Designing a minibinder against a Bacteroidales dUTP diphosphatase

An isoleucine on one of the target's strands is the centre of this site, with the starting binder gripping both its side chain and its backbone. The target is a dUTP diphosphatase from Bacteroidales, possibly one domain of it, and the binder is a helical protein of 63 residues. Nobody has measured binding here: every structure and outcome comes from computational prediction.

Target sequence: MRIKIKKLNERAIMPEKKTQYAAAYDLAVPRDFIIRPGRQVVPLGLAIELPYGYEAKIEPRSGYSSKGFAGYRADTQQCFDADVIIGKIDADYRGGIGVIVISREPLMFTIRSGQRIAQLTIYRCEDAEFEEVDDLEMTNRGEGGFGHTGA

Starting binder: MNLFDIPKEIKRMADKMGVKLTKKQIGDIFEEAVDEVDKDKKGYFSEDEMNQMLEVAERKIKQ

A model of the two together, with the target as the first chain:
């Protein structure tokens, strides 16, 4: 599948798959950025054109989720208590892509140009028609057929 | 100049002025300069804005 990407400035970094088997594409920040306590959007300087029937999500990196958000305070590299909140990109969105970051740190920290802070995953999505009903069918989950065993 | 070079420049300026700063003091001056220049809290800085940060930091060192 071919997805058109526009760089909104010359600093923007194309999404990159680290291996041919990677499930997602790394997203790098185009410039140094200050992460403050609370919520902010880190702009990536990219816009994408998804085919209809597809969506994209900007997701946390697993290493950042498990080990903390990498960054700097002064010249000291460390992990911070901050997380990426999933952002959804619909097929008709043409605006700039940003990474939503929530920091629980009491103080600011810095991230550097080129640092990979999130990942992009492409999903096929279905249109749904919802039918309102009074009741839903019960299901048996687990091992057996209904009424025979419990056994 | 990069944003992360600012703390190093603060230390360099203080050394030239004969002022000894701890890492905490350098960090405090940096954060004050960020907040003074980045009033919109956009989180990124032009080269002109980074130069303004250095001007703010110089005043803070003298305090």

That isoleucine is target I34. Around it sit binder L3 from helix 1, F30 and V34 from helix 2, and F45 from the following loop, while binder G43 makes a backbone hydrogen bond to it. On one flank, target R36 forms salt bridges with binder D35 and D38. Elsewhere, binder Y44 rests on target R31 and F33, binder F4 on target R112, and binder E31 on target M108. Every swap is in the binder, and each mutant is built on the running best and compared with it.

1. In the F4E, K42I, G43I, F45W mutant, the predicted interaction with the target is greatly weakened. No reliable pose emerges, so only the old contacts can guide us. The swaps put a charge where F4 lay against target R112, enlarge the ring beside target I34, and add branched side chains at two adjacent loop positions, including the hydrogen-bonding glycine. Any of these could be responsible.

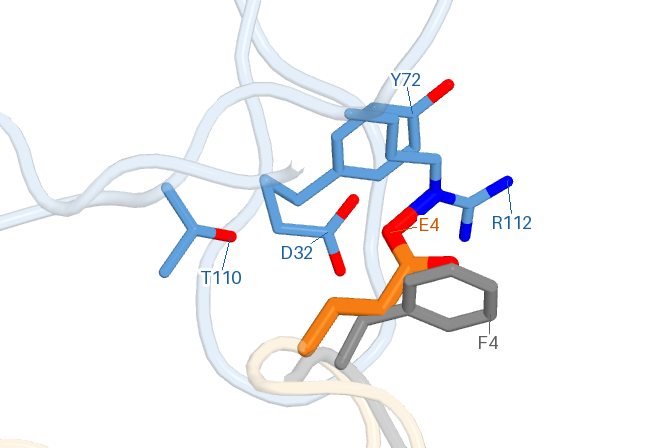
The F4E swap near target D32, Y72, T110 and R112, with the old side chain in gray, the new one in orange and target residues in blue. In every panel, a dashed line is a polar contact in that particular model; the text follows the consensus of the predictions, so the two can differ.

2. When G43M is introduced alone, the modelled complex is much weaker. The backbone hydrogen bond to target I34 survives, and the methionine even adds contacts with target F33 and V42, but binder F30 comes away from I34. I suspect that a side chain here changes how the loop seats against the strand, at a cost the extra contacts cannot repay.

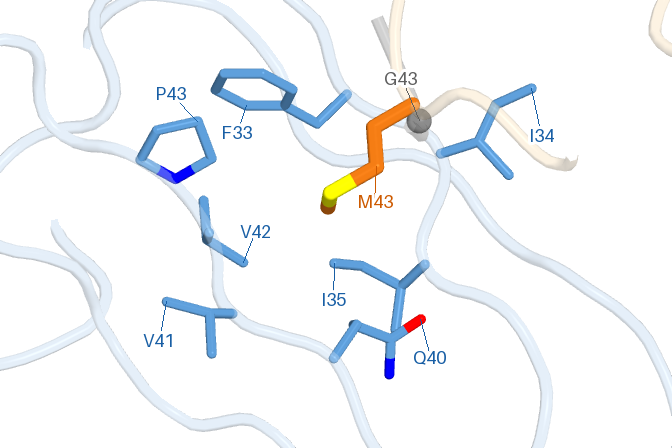
The G43M swap beside target F33, I34, V42 and P43.

3. Introduced together, L3D, F30Y, D38Q and K41Q are a large setback for predicted binding. The binder has no convincing placement. L3D puts a carboxylate where leucine touched target I34 and the acidic D32, and F30Y brings a hydroxyl to the same nonpolar patch. D38Q and K41Q alter the loop's contacts with target R36, removing a salt-bridging charge. The blame cannot be divided among them.

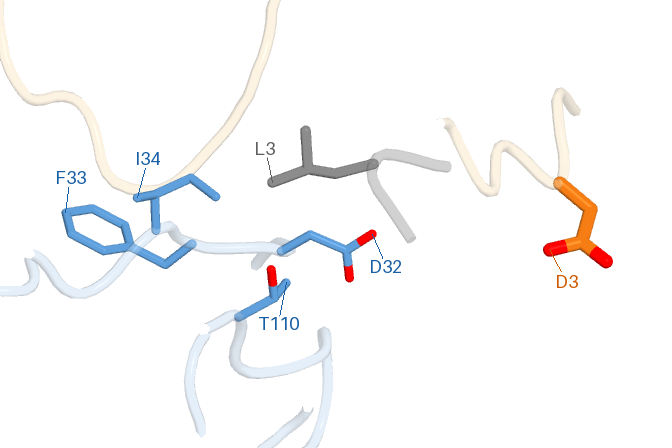
The L3D swap, laid onto the earlier design's pose, with target D32, F33, I34 and T110.

4. Predicted binding after G43Y deteriorates sharply. This single swap is enough to leave the pose uncertain. Glycine lets a backbone approach another closely and adopt angles that other residues find awkward. With methionine and tyrosine both costly, the likely reading is that the loop needs that compactness or freedom where it meets target I34.

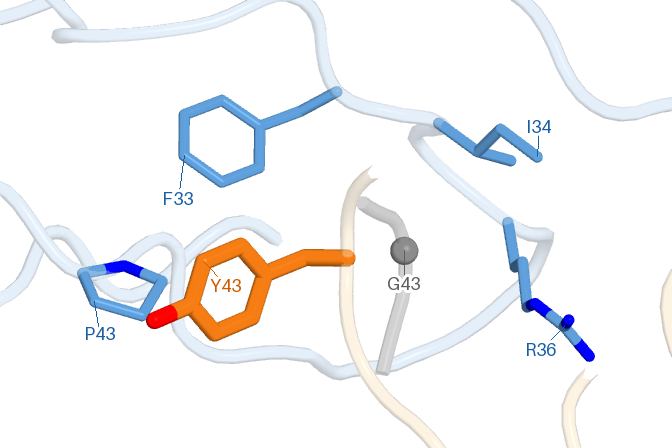
The G43Y swap with target F33, I34, R36 and P43.

5. In the N2L, L3R, F4H, Y44Q mutant, the computed interaction is severely weakened. There is no dependable pose to inspect. N2 only grazed target D32, but the other swaps make packing residues more polar: L3 at target I34, F4 at target R112, and Y44 over target R31 and F33. Losing so much nonpolar surface at once is a plausible cause.

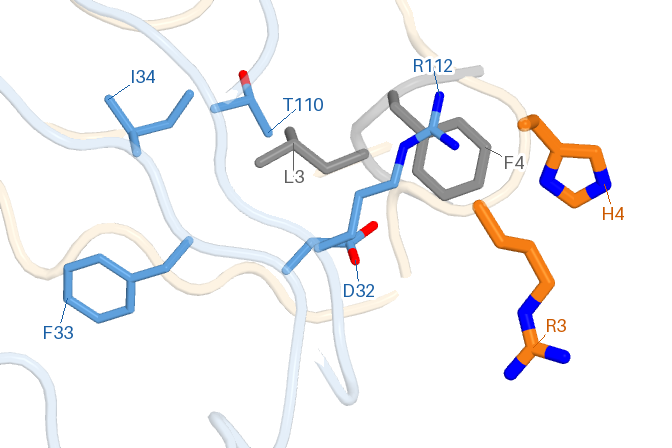
The L3R and F4H swaps, laid onto the earlier design's pose, with target D32, I34, T110 and R112.

6. With F30T, the predicted complex is weaker. The phenylalanine reached from helix 2 to target I34, whereas the threonine makes no consistent contact with the target. Threonine is short, polar and a poor helix former, so the cost may lie in the binder's own packing as well as in the lost contact.

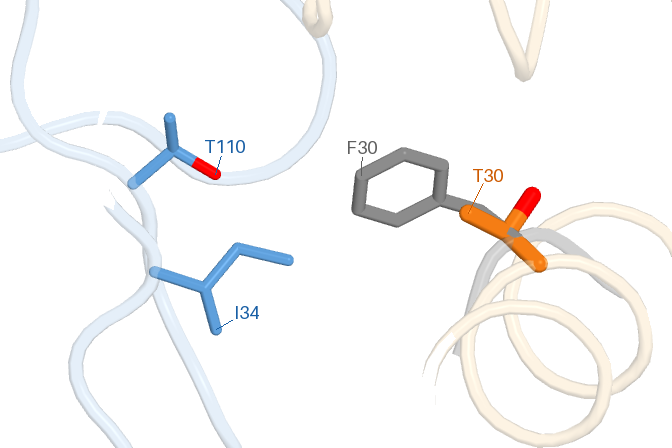
The F30T swap near target I34 and T110.

7. V34Y is a major setback for modelled binding. The binder's valine fitted against target I34 and M108, and with tyrosine there the model cannot settle on a pose. The ring is probably too large for a space that suits a small aliphatic group.

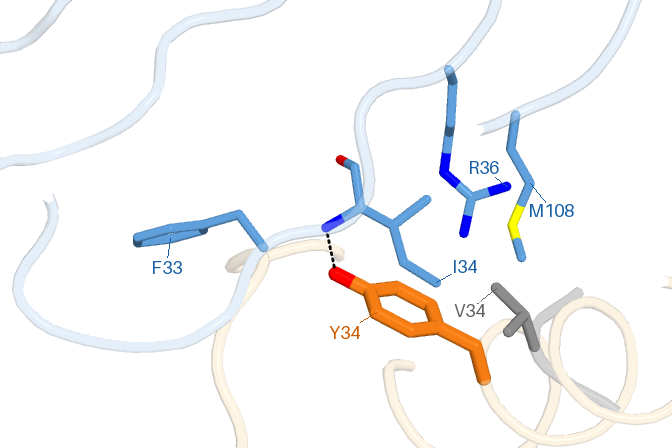
The V34Y swap among target F33, I34, R36 and M108.

8. After K42F and G43I, expected binding falls steeply. Again the binder's position is unresolved. K42 merely brushed target F33, while G43 supplied the backbone link to target I34. The single swaps at binder position 43 make the isoleucine a natural suspect, though the phenylalanine may contribute.

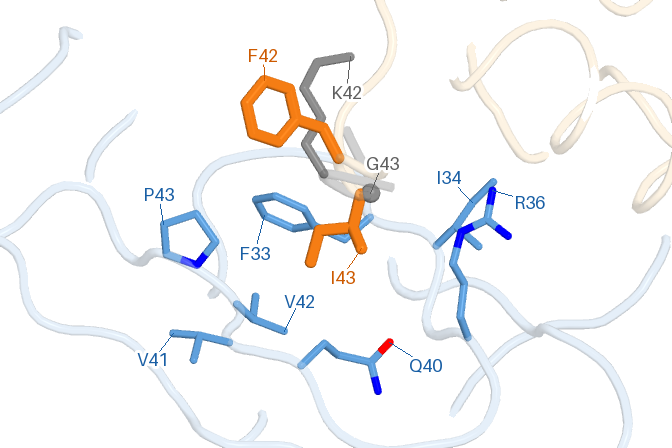
The G43I and K42F swaps with target F33, I34, R36 and V42.

9. In the F30M, Y44W mutant, the predicted interaction is strengthened, and this becomes the running best. Tryptophan covers target R31 and F33 as tyrosine did, and a broad ring suits both an arginine and another aromatic. Binder F4 gains a contact with target T110. Methionine at 30 has no lasting target contact, so touching I34 from there is evidently dispensable; perhaps it fills the binder's interior better than threonine. Neither swap can be credited separately.

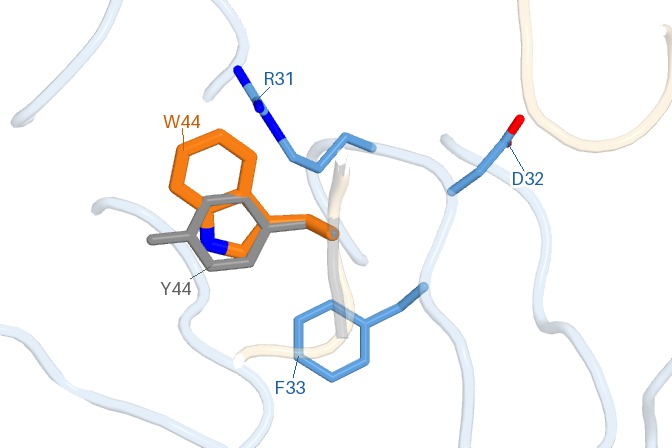
The Y44W swap against target R31, D32 and F33.

10. When D35E, K41G, K42D and Q52R are introduced, the computed complex is far weaker. The longer glutamate at 35 loses the salt bridge to target R36, and glycine at 41 gives up the lysine's packing on that arginine. Binder D38 picks up a backbone hydrogen bond to R36, apparently without compensating. Position 42 still only skims target F33, and position 52, in helix 3, stays off the interface. Keeping the charge at 35 does not keep its contact.

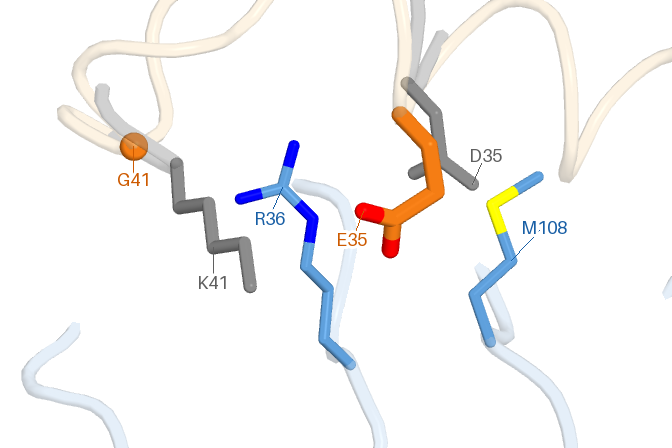
The D35E and K41G swaps near target R36 and M108.

11. The set N2S, V34A, D35W and K42G is a heavy setback for predicted binding. Alanine at 34 still touches target M108 but falls short of target I34. Tryptophan at 35 lies against target R36 and M108 in place of the salt bridge, and binder K41 now brings its positive charge close to R36. Positions 2 and 42 remain marginal contacts. Looser packing and a poorer charge balance could both contribute.

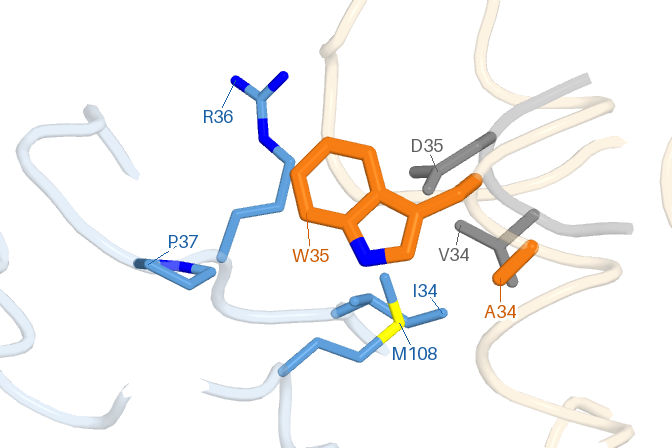
The V34A and D35W swaps with target I34, R36, P37 and M108.

12. Modelled binding after K42E alone deteriorates greatly. Lysine and glutamate both make only a glancing contact with target F33, so the contacts do not explain it. An effect on the loop's shape or electrostatics is possible, but that is a guess.

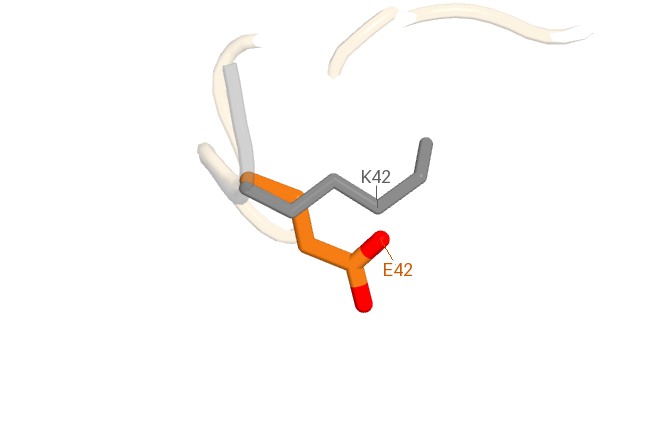
The K42E swap, with no target residue near enough to be drawn.

13. In the F4E, V34E, D38W, G43W mutant, the predicted interaction is drastically weakened. No trustworthy pose remains. In the running best, F4 nestles among target D32, Y72, T110, I111 and R112, and binder V34 meets target I34 and M108, so both glutamates replace packed nonpolar groups. The tryptophans remove a salt bridge to target R36 and the sensitive glycine. There are too many plausible causes to choose one.

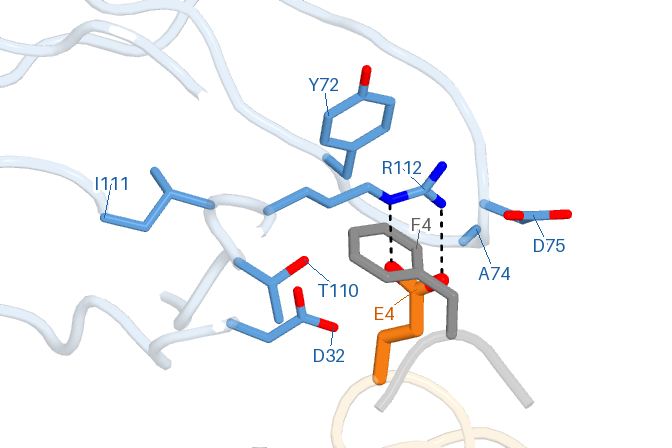
The F4E swap among target D32, Y72, T110, I111 and R112.

14. When E31M and K42R are introduced, the modelled complex is weaker. Methionine at 31 lies on target L107 and M108, as the glutamate did, and arginine at 42 hardly reaches target F33, like the lysine before it. Such similar contacts offer no explanation, and the pair does not tell us what either swap does alone.

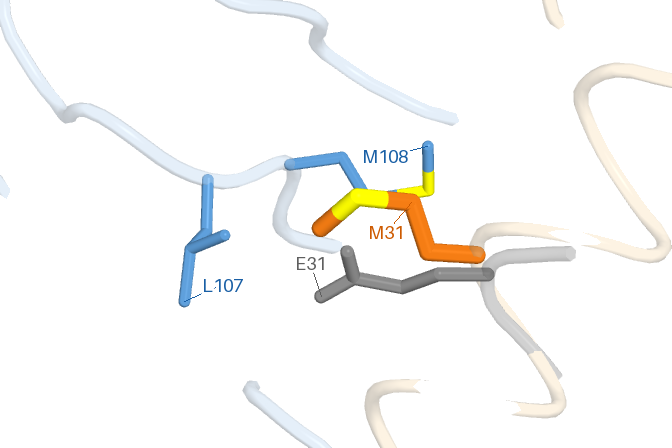
The E31M swap beside target L107 and M108.

15. Together, N2T, K24Q, M30F and W44Y are an improvement for predicted binding, giving a new running best. The last two restore the starting residues: F30 returns to target I34, and Y44 keeps the contacts with target R31 and F33. Binder E31 loses touch with target L107. The result differs from the start only by T2, which grazes target D32, and Q24, which has no regular target contact. That points to one or both as useful, though the contacts do not show why.

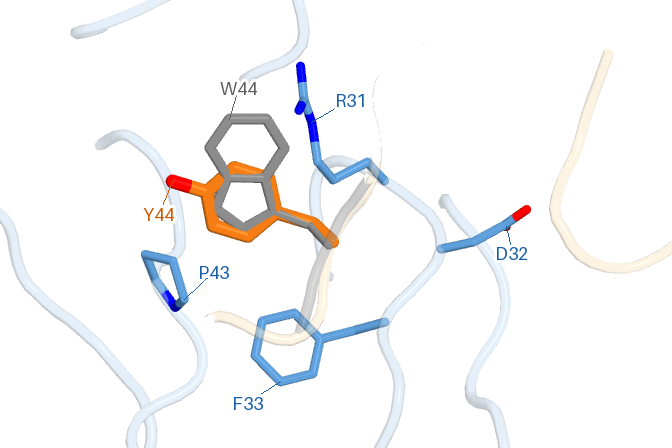
The W44Y swap with target R31, D32, F33 and P43.

16. Predicted binding after E31M alone improves, and this mutant becomes the running best. The glutamate touched target M108, while methionine reaches both L107 and M108. A flexible nonpolar side chain probably suits that greasy pair better than a carboxylate. The same swap lost ground in mutant 14, which casts suspicion on K42R, although the background also differed.

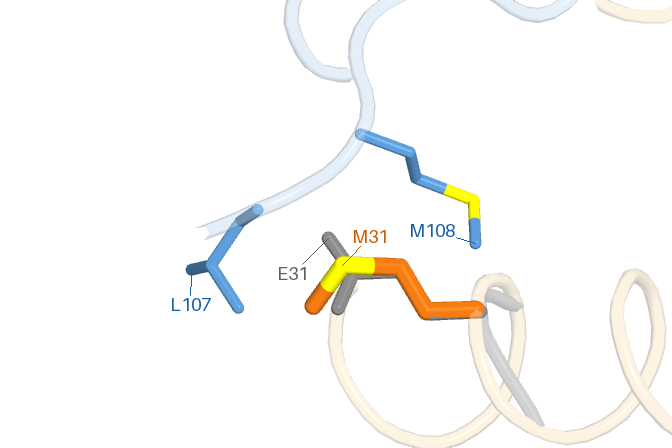
The E31M swap against target L107 and M108.

The best design overall is mutant 16, which carries N2T, K24Q and E31M relative to the start. Its predicted binding is far better than the starting binder's, and its interface is modelled with confidence.

Final binder: MTLFDIPKEIKRMADKMGVKLTKQQIGDIFMEAVDEVDKDKKGYFSEDEMNQMLEVAERKIKQ

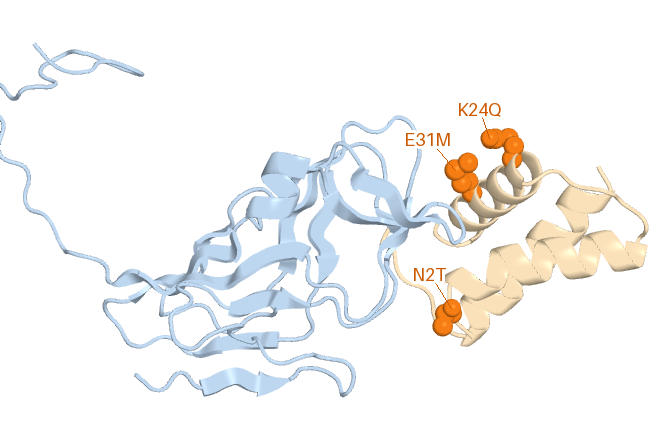
The whole final complex, with the target in pale blue, the binder in pale orange and the side chains that differ from the start as orange spheres.

For this target, the predictions favor a nonpolar collar around target I34, made of binder L3, F30, V34 and F45. Valine looks the right size at 34, where tyrosine is very costly and alanine loses contact. Position 30 accepts phenylalanine or, alongside W44, methionine, but threonine does worse. Glycine is preferred at 43, hydrogen bonded to the backbone of target I34: every mutant with a side chain there fares far worse.

Around that centre, the predictions favor methionine at binder 31 for target L107 and M108, an aromatic at 44 over target R31 and F33, and F4 against target D32, Y72, T110 and R112. Target R36 is best served in these models by aspartates at 35 and 38, with K41 alongside. The support for L3, F4, F45 and the R36 partners is less direct, since they were changed only in combination. The models argue against charges in the nonpolar positions, extra bulk at 34 or 43, and replacing K42, especially with glutamate, however little that lysine seems to touch.